The surface this antibody covers belongs to a DUF1284 domain-containing protein from Candidatus Methanoperedenaceae. It brings together the target's N-terminus, a lysine-bearing strand, and a second strand leading into a helical stretch.

The target sequence: MIPKLRGHHLICLHFFKGEGYSEEFIKNIYNVLKNQKMKVADGADDICTKCPNLVEGKCASREYSDEDIRAQDTEALRLLELEPGMVVGWQNIAEMLPPILDEWRARFCNECKYSKVCFG

The starting Fv, heavy and light variable domains: VH: QVQLQQSGTELKKPGASVKISCKATGYKFRPFGAEWIKQRPGHGLEWIGEIYTRSGIANYNENFKGKATFTANTSSNTVYMQLSSLTSEDSAVYYCARTGLTLTPAYWGQGTLVTVSA VL: DIVMTQSQKFMSTSVGDRVSVTCKASQNIDDAVAWYQEKPGQSPKTLIYSADTRASGVPDRFTGSASGTDFTLTITNVQSEDLAEYFCQQYASDPDTFGGGTKLEIK

Predicted starting complex, target first:
Amino acid sequence: MIPKLRGHHLICLHFFKGEGYSEEFIKNIYNVLKNQKMKVADGADDICTKCPNLVEGKCASREYSDEDIRAQDTEALRLLELEPGMVVGWQNIAEMLPPILDEWRARFCNECKYSKVCFG
Amino acid sequence: QVQLQQSGTELKKPGASVKISCKATGYKFRPFGAEWIKQRPGHGLEWIGEIYTRSGIANYNENFKGKATFTANTSSNTVYMQLSSLTSEDSAVYYCARTGLTLTPAYWGQGTLVTVSA
Amino acid sequence: DIVMTQSQKFMSTSVGDRVSVTCKASQNIDDAVAWYQEKPGQSPKTLIYSADTRASGVPDRFTGSASGTDFTLTITNVQSEDLAEYFCQQYASDPDTFGGGTKLEIK
């Protein structure tokens, strides 16, 4: 089966270093990323299935509402020029990141608690 | 308009090598991946592998490891495939192709005929 | 490797007809299927991807569909320019693999 990834996961997981998350969540991320092909998801994805913040199909935390996360997804897909349902290559996304990364970081990473981990 | 221009027909003897080029022009954004596909009569289409031009990472079909080697020149938007130790089984039309944002070839080169004969 | 089987190697039809080219995957590949048209003397052209999405510029008489691991390219109102070989491809798992092709002849 092709794993599903939501918009912001297509960008942010390229910088994932395994810090700040439960062992079970981290293991799920690496299992999902073993597959080099991903299906673009609308909303909660295969990463979210092991996330403690997933309630009734919606992802929310103290810092971010489900609406906030979906807005990040929408912008990620706009920058990558992708739509839900498309099958994409993990490395193809990586090749596209440099031209969009400054805009992404400026909009979403400056106040993100993981910014130093991802780019530090 | 995206165009993929491949190098011309090659006539080779068994044991030789050949290097096929594929240059992208008219592309609105930088190339970031190219694929190579082999077509023989009676064998259909075979995916040889892909190369990502920014990173230089190549991913090969196991059946072509040791046979095919990909390289790229990002400043000229050109990718290359070298085939080594040619045999008659390597006689085929070889296509380069580019995927857009999906994994499927969006644009195909015109093909390069390689003929291997004694 | 995932095997893509096109059981019909040749099909013959007439202008105006409806034909279906079939392709079967050896395992579940979701909708990660593409269809290509290769006209005589031309390189392949992408017709369909994601099982049922037409590529830009492809006439709406070409449609793709899926049922489980069975995939179908349907051509309605066949035109003389549809003389070609048609290939399916899976891209769900490396290596990408193609069907053996179906040559469509038009009377």

Numbering is sequential along each chain. All structures and binding outcomes here are computed by a predictive model, not measured. Each candidate is built on and compared with the reference, the best design so far.

## Heavy 103 and light 94

What happens with heavy L103->A + light D94->L? The leucine rests on the target's K37 and V87 through G89, while the aspartate forms a salt bridge with K37.

Predicted binding is improved, and this becomes the reference. Heavy A103 makes a backbone hydrogen bond with target V87, and light L94 lies against target Q36 and K37. A smaller side chain may let the heavy loop approach the strand, though either replacement could be responsible.

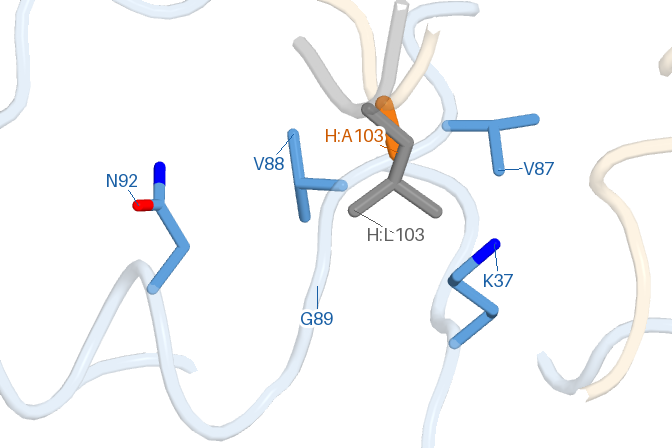
Heavy L103->A near target K37, V87 and V88, with the old side chain gray, the new one orange and target residues blue. Here and below, any dashes link polar atoms that lie close in one sampled model; the discussion ignores those that don't recur across predictions.

## Heavy 101 and light 94

How does heavy L101->I + light L94->G fare? Heavy L101 only grazes the target's E81, V87 and V88, and light L94 rests on Q36 and K37.

The modelled interaction gets weaker. Isoleucine reaches target M86, but glycine makes no lasting contact. Losing the light leucine's packing is one plausible cause.

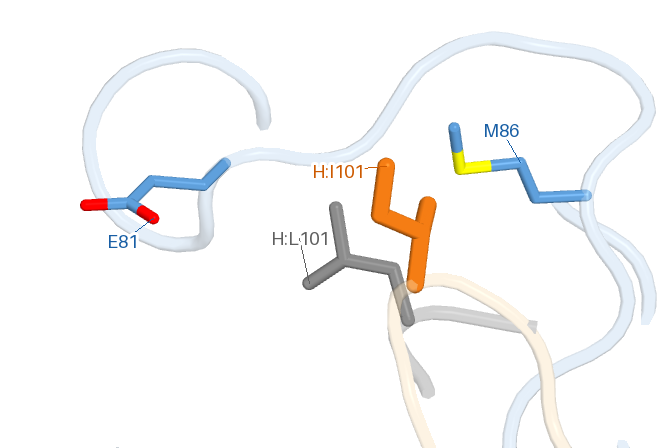
Heavy L101->I with target E81 and M86.

## Light 93

Does light S93->G matter, when the serine merely brushes the target's K37?

It is predicted to weaken binding. Glycine brushes K37 too, so local contacts explain little. Its flexibility may loosen the loop.

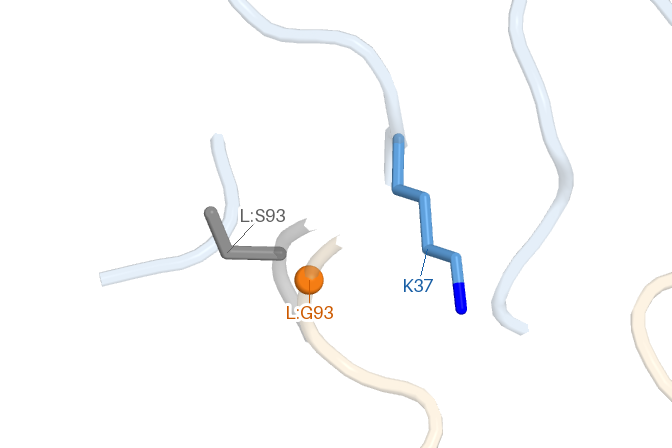
Light S93->G with target K37.

## Light 53

What about light T53->F, where the threonine has no consistent contact with the target?

Predicted affinity is higher, and the phenylalanine joins the reference. Its ring covers the target's E83, G85 and M86, probably burying surface that threonine cannot reach. The heavy chain trades some contacts too, notably gaining hydrogen bonds from Y52 and G100 to target N92, and from the L101 backbone to target G89.

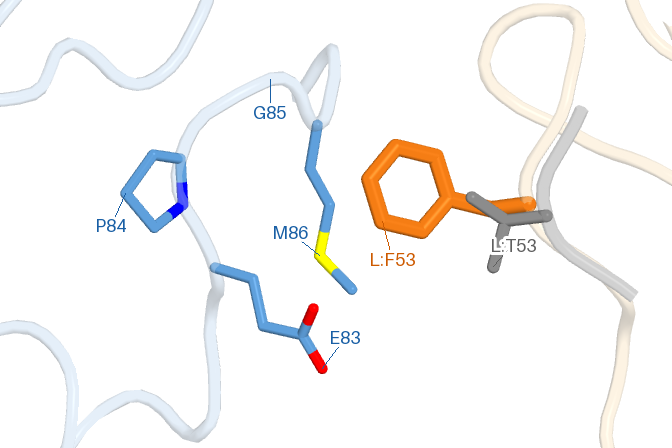
Light T53->F with target E83 through M86, the old binder overlaid on the new pose.

## Light 49

What does light Y49->W do? This framework tyrosine leans on the target's M86.

Predicted binding is greatly reduced. Tryptophan still meets M86, but heavy L101 loses its hydrogen bond to target G89 and its contact with I93. The larger ring may disturb the heavy loop's seating.

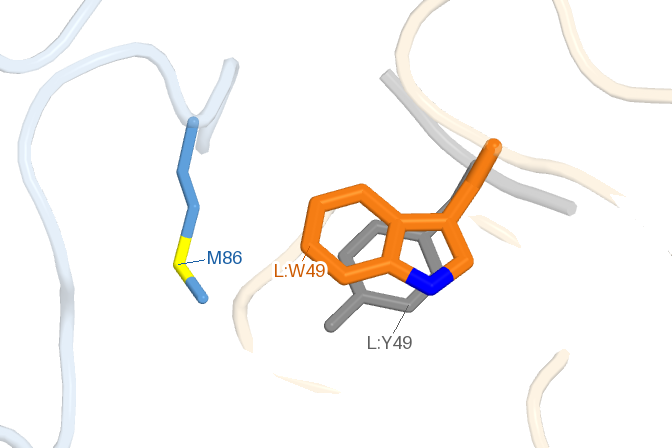
Light Y49->W with target M86.

## Heavy 52 and light 32

What comes of heavy Y52->N + light A32->Y? The tyrosine lies across the target's Q91, N92 and E95, hydrogen bonding to N92. The alanine hardly reaches I2 and V87.

The modelled interaction gets much weaker. Light Y32 engages target M1, I2 and K39, but heavy N52 has no stable contact and the pose shifts. Either the lost ring or the added one could unsettle it.

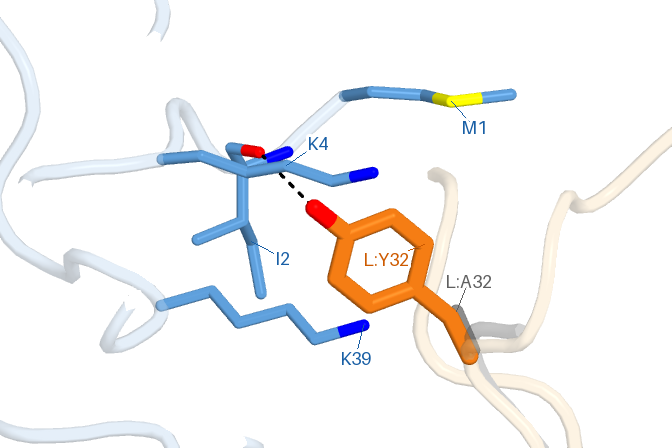
Light A32->Y with target M1, I2, K4 and K39, the old binder overlaid on the new pose.

## Heavy 103

What if heavy A103->L restores the starting residue? The alanine currently touches the target's K37.

Predicted affinity is far lower. Leucine adds contacts with target V88 and G89, yet heavy R54 loses a backbone hydrogen bond to target E95 and its packing on P98. This isolated replacement suggests that bulk here props the heavy chain away from the helix.

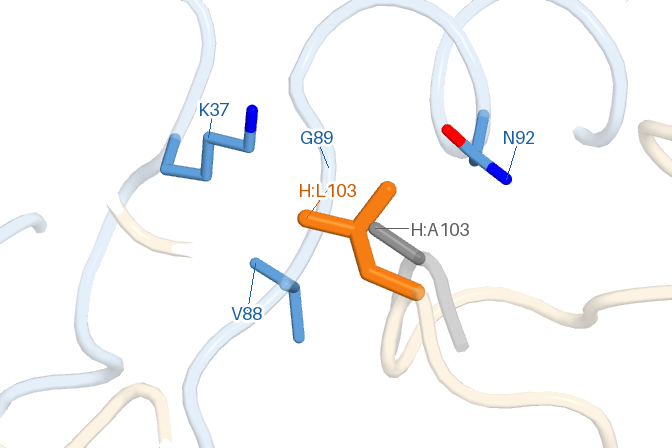
Heavy A103->L with target K37, V88, G89 and N92.

## Heavy 52 and 102

How does the interface respond to heavy Y52->K + heavy T102->F? The tyrosine spans the target's Q91, N92 and E95, while the threonine skims V87 through G89.

The pair is predicted to be very harmful. Phenylalanine finds target L82, M86 and V88, but lysine scarcely meets N92 and E95. A flexible chain probably substitutes poorly for the flat ring, although phenylalanine may share the blame.

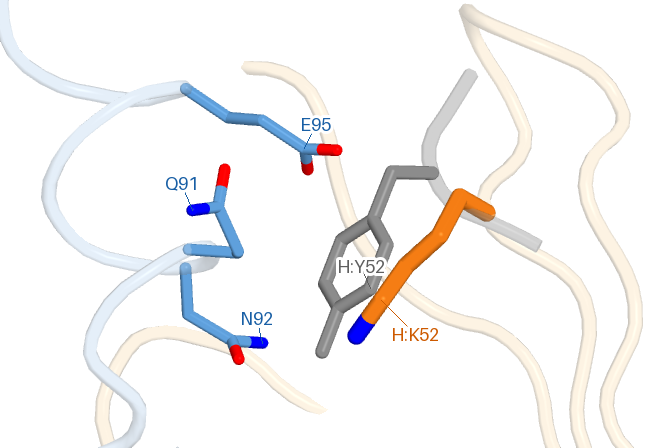
Heavy Y52->K with target Q91, N92 and E95.

## Heavy 31 and 52

And heavy P31->N + heavy Y52->R? The proline grazes the target's E95, which the tyrosine covers along with Q91 and N92.

Predicted binding is reduced. Asparagine makes only glancing contacts. Arginine forms a salt bridge with target E95 but leaves Q91 and N92, and heavy R54 and S55 lose hydrogen bonds to E95. The new charge pair may compete with those bonds.

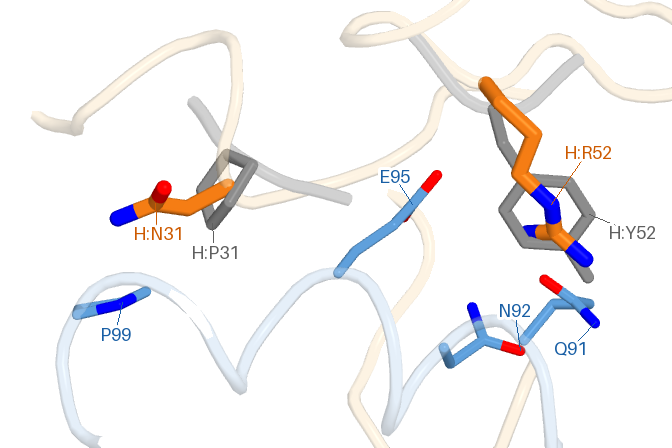
Heavy Y52->R and heavy P31->N with target Q91, N92, E95 and P99.

## Heavy 52 and light 31

Where does heavy Y52->H + light D31->F lead? The tyrosine packs along the target's helix and bonds to N92, and the aspartate pairs with the charge of K39.

This candidate is predicted to weaken binding. Histidine keeps target Q91 and E95 but misses N92. Phenylalanine touches target K39 without a salt bridge. Either lost polar interaction could account for the result.

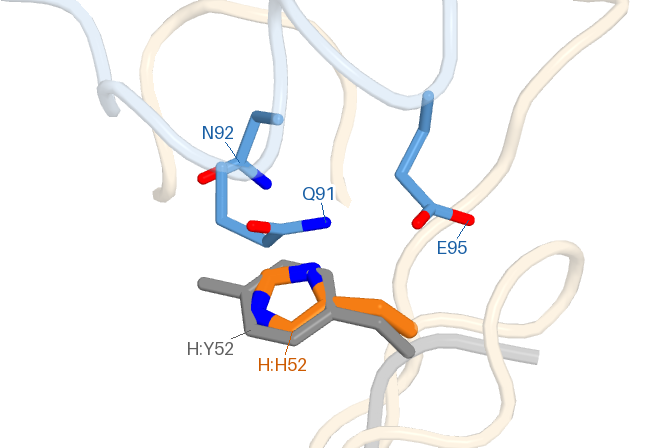
Heavy Y52->H with target Q91, N92 and E95.

## Light 50

What is the effect of light S50->D? The serine sits against the target's M86 and V87, hydrogen bonding to the V87 backbone.

Predicted affinity is much lower. Aspartate keeps those contacts, although light F53 loses target E83. The likely cost, which contacts alone do not show, is burying a charge beside nonpolar side chains.

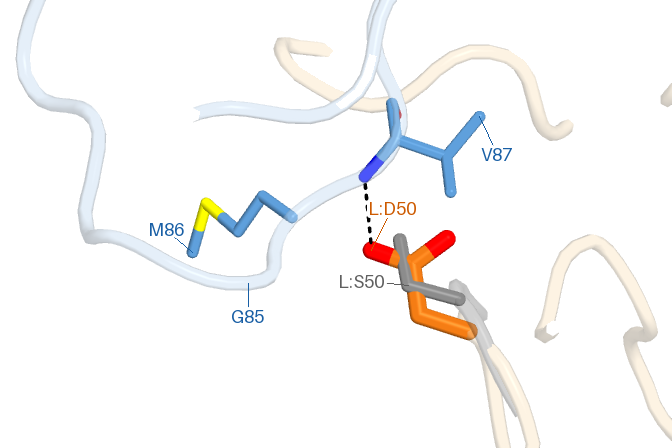
Light S50->D with target G85, M86 and V87.

## Heavy 101 and light 28

What follows from heavy L101->N + light N28->S? The leucine now nestles among the target's L80, L82, N92, I93 and M96, with a backbone hydrogen bond to G89. The asparagine just brushes M1.

The modelled interaction gets far weaker. Light S28 still brushes target M1, whereas heavy N101 trades the whole cluster for a hydrogen bond to the target's E81 backbone. A polar amide probably suits this oily patch poorly.

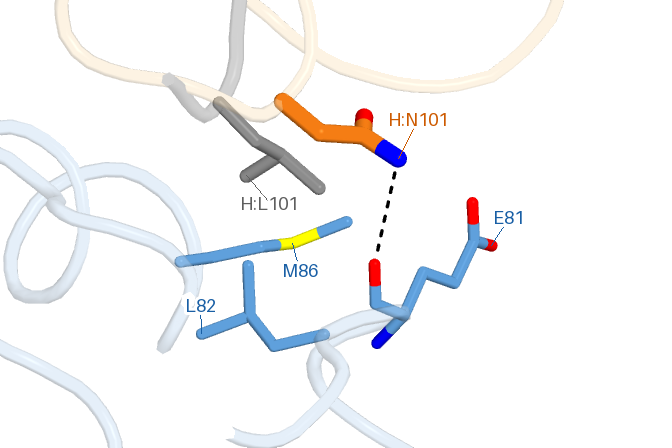
Heavy L101->N with target E81, L82 and M86, the old binder overlaid on the new pose.

## Heavy 32 and light 91

How do heavy F32->W + light Y91->W play out? The phenylalanine touches the target's M96. The tyrosine rests on V87 and makes a backbone hydrogen bond to K37.

Together they are predicted to weaken binding sharply. Heavy W32 has no persistent contact, and light W91 touches target K37 and V87 without the hydrogen bond. One or both rings may be too large.

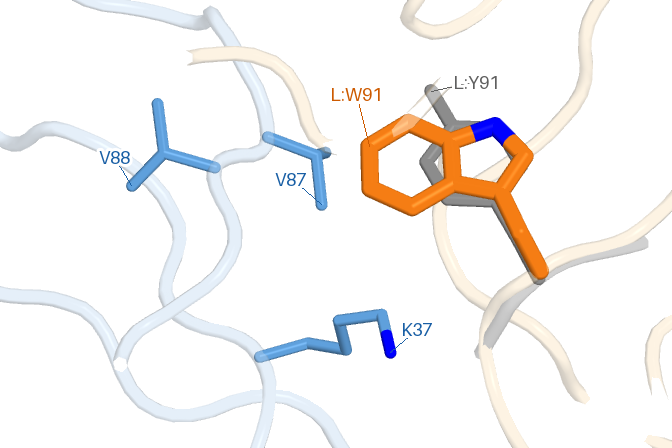
Light Y91->W with target K37, V87 and V88.

## Heavy 101 and light 92

What does heavy L101->P + light A92->L bring? The leucine fills the patch around the target's L82 and M96 and bonds to G89. The alanine hardly meets I2 and K37.

Predicted binding is improved, so both replacements enter the reference. Proline keeps target L82, M96 and the G89 backbone bond, while light L92 packs against target I2 and K37. A stiffer heavy loop, fuller light-chain packing or both could be behind it.

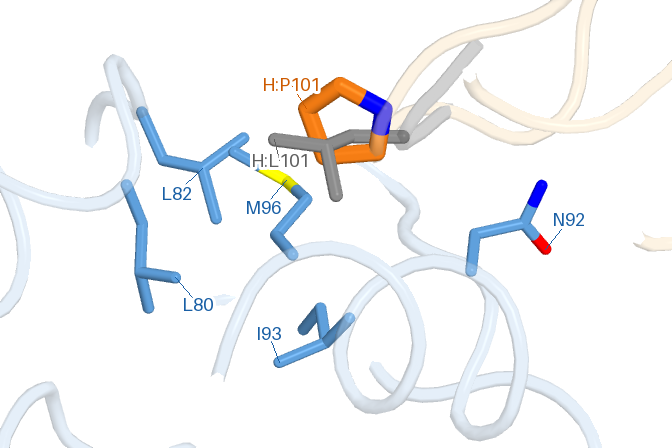
Heavy L101->P with target L80, L82, N92, I93 and M96.

## Heavy 54 and light 32

What about heavy R54->L + light A32->T? The arginine hydrogen bonds with the target's E95 and rests on P98 and P99. The alanine skims V87.

Predicted binding is essentially unchanged, and the reference stands. Heavy L54 retains a backbone bond to target E95 and contact with P98. Light T32 settles on target V87, while light L92 loses its packing. Gains and losses may cancel.

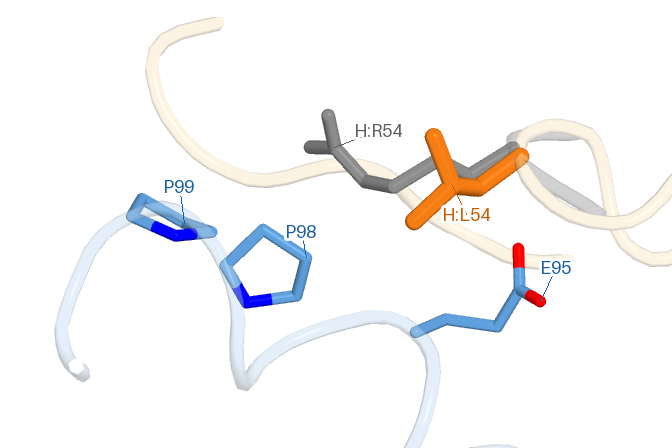
Heavy R54->L with target E95, P98 and P99.

## What the predictions favor

The best design carries heavy L101->P + heavy L103->A + light T53->F + light A92->L + light D94->L. Its predicted affinity is far higher than the start's, with a confidently modelled interface.

Its sequence: VH: QVQLQQSGTELKKPGASVKISCKATGYKFRPFGAEWIKQRPGHGLEWIGEIYTRSGIANYNENFKGKATFTANTSSNTVYMQLSSLTSEDSAVYYCARTGPTATPAYWGQGTLVTVSA VL: DIVMTQSQKFMSTSVGDRVSVTCKASQNIDDAVAWYQEKPGQSPKTLIYSADFRASGVPDRFTGSASGTDFTLTITNVQSEDLAEYFCQQYLSLPDTFGGGTKLEIK

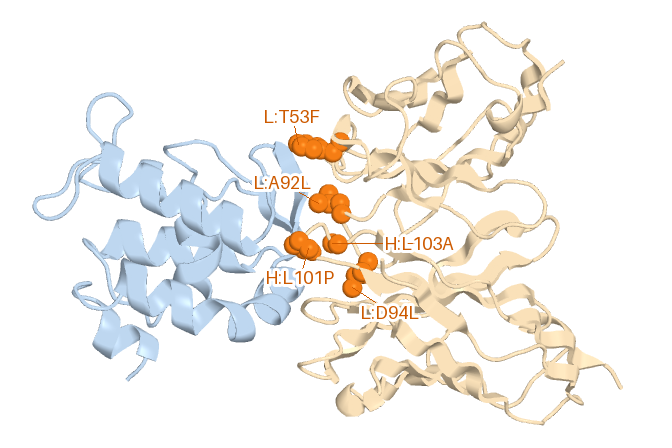
The final complex, target pale blue and binder pale orange, with side chains that differ from the start as orange spheres.

Along the target's helix, the predictions favor tyrosine at heavy 52, covering Q91, N92 and E95, with heavy 54 and 55 hydrogen bonding to E95. Every candidate replacing that tyrosine has lower predicted affinity, though each carries another replacement. Heavy 101 appears to need a nonpolar residue that meets target L82 and M96 while bonding to G89, as proline does. Heavy 103 does better small.

Around the target's M86 and V87, the preference is for phenylalanine at light 53, tyrosine at light 49 and neutral serine at light 50. Near target I2, K37 and K39, the favored design has leucines at light 92 and 94 and aspartate at light 31, none tested alone.

The predictions argue against leucine at heavy 103, tryptophan at light 49, negative charge at light 50, glycine at light 93, and probably a polar side chain at heavy 101.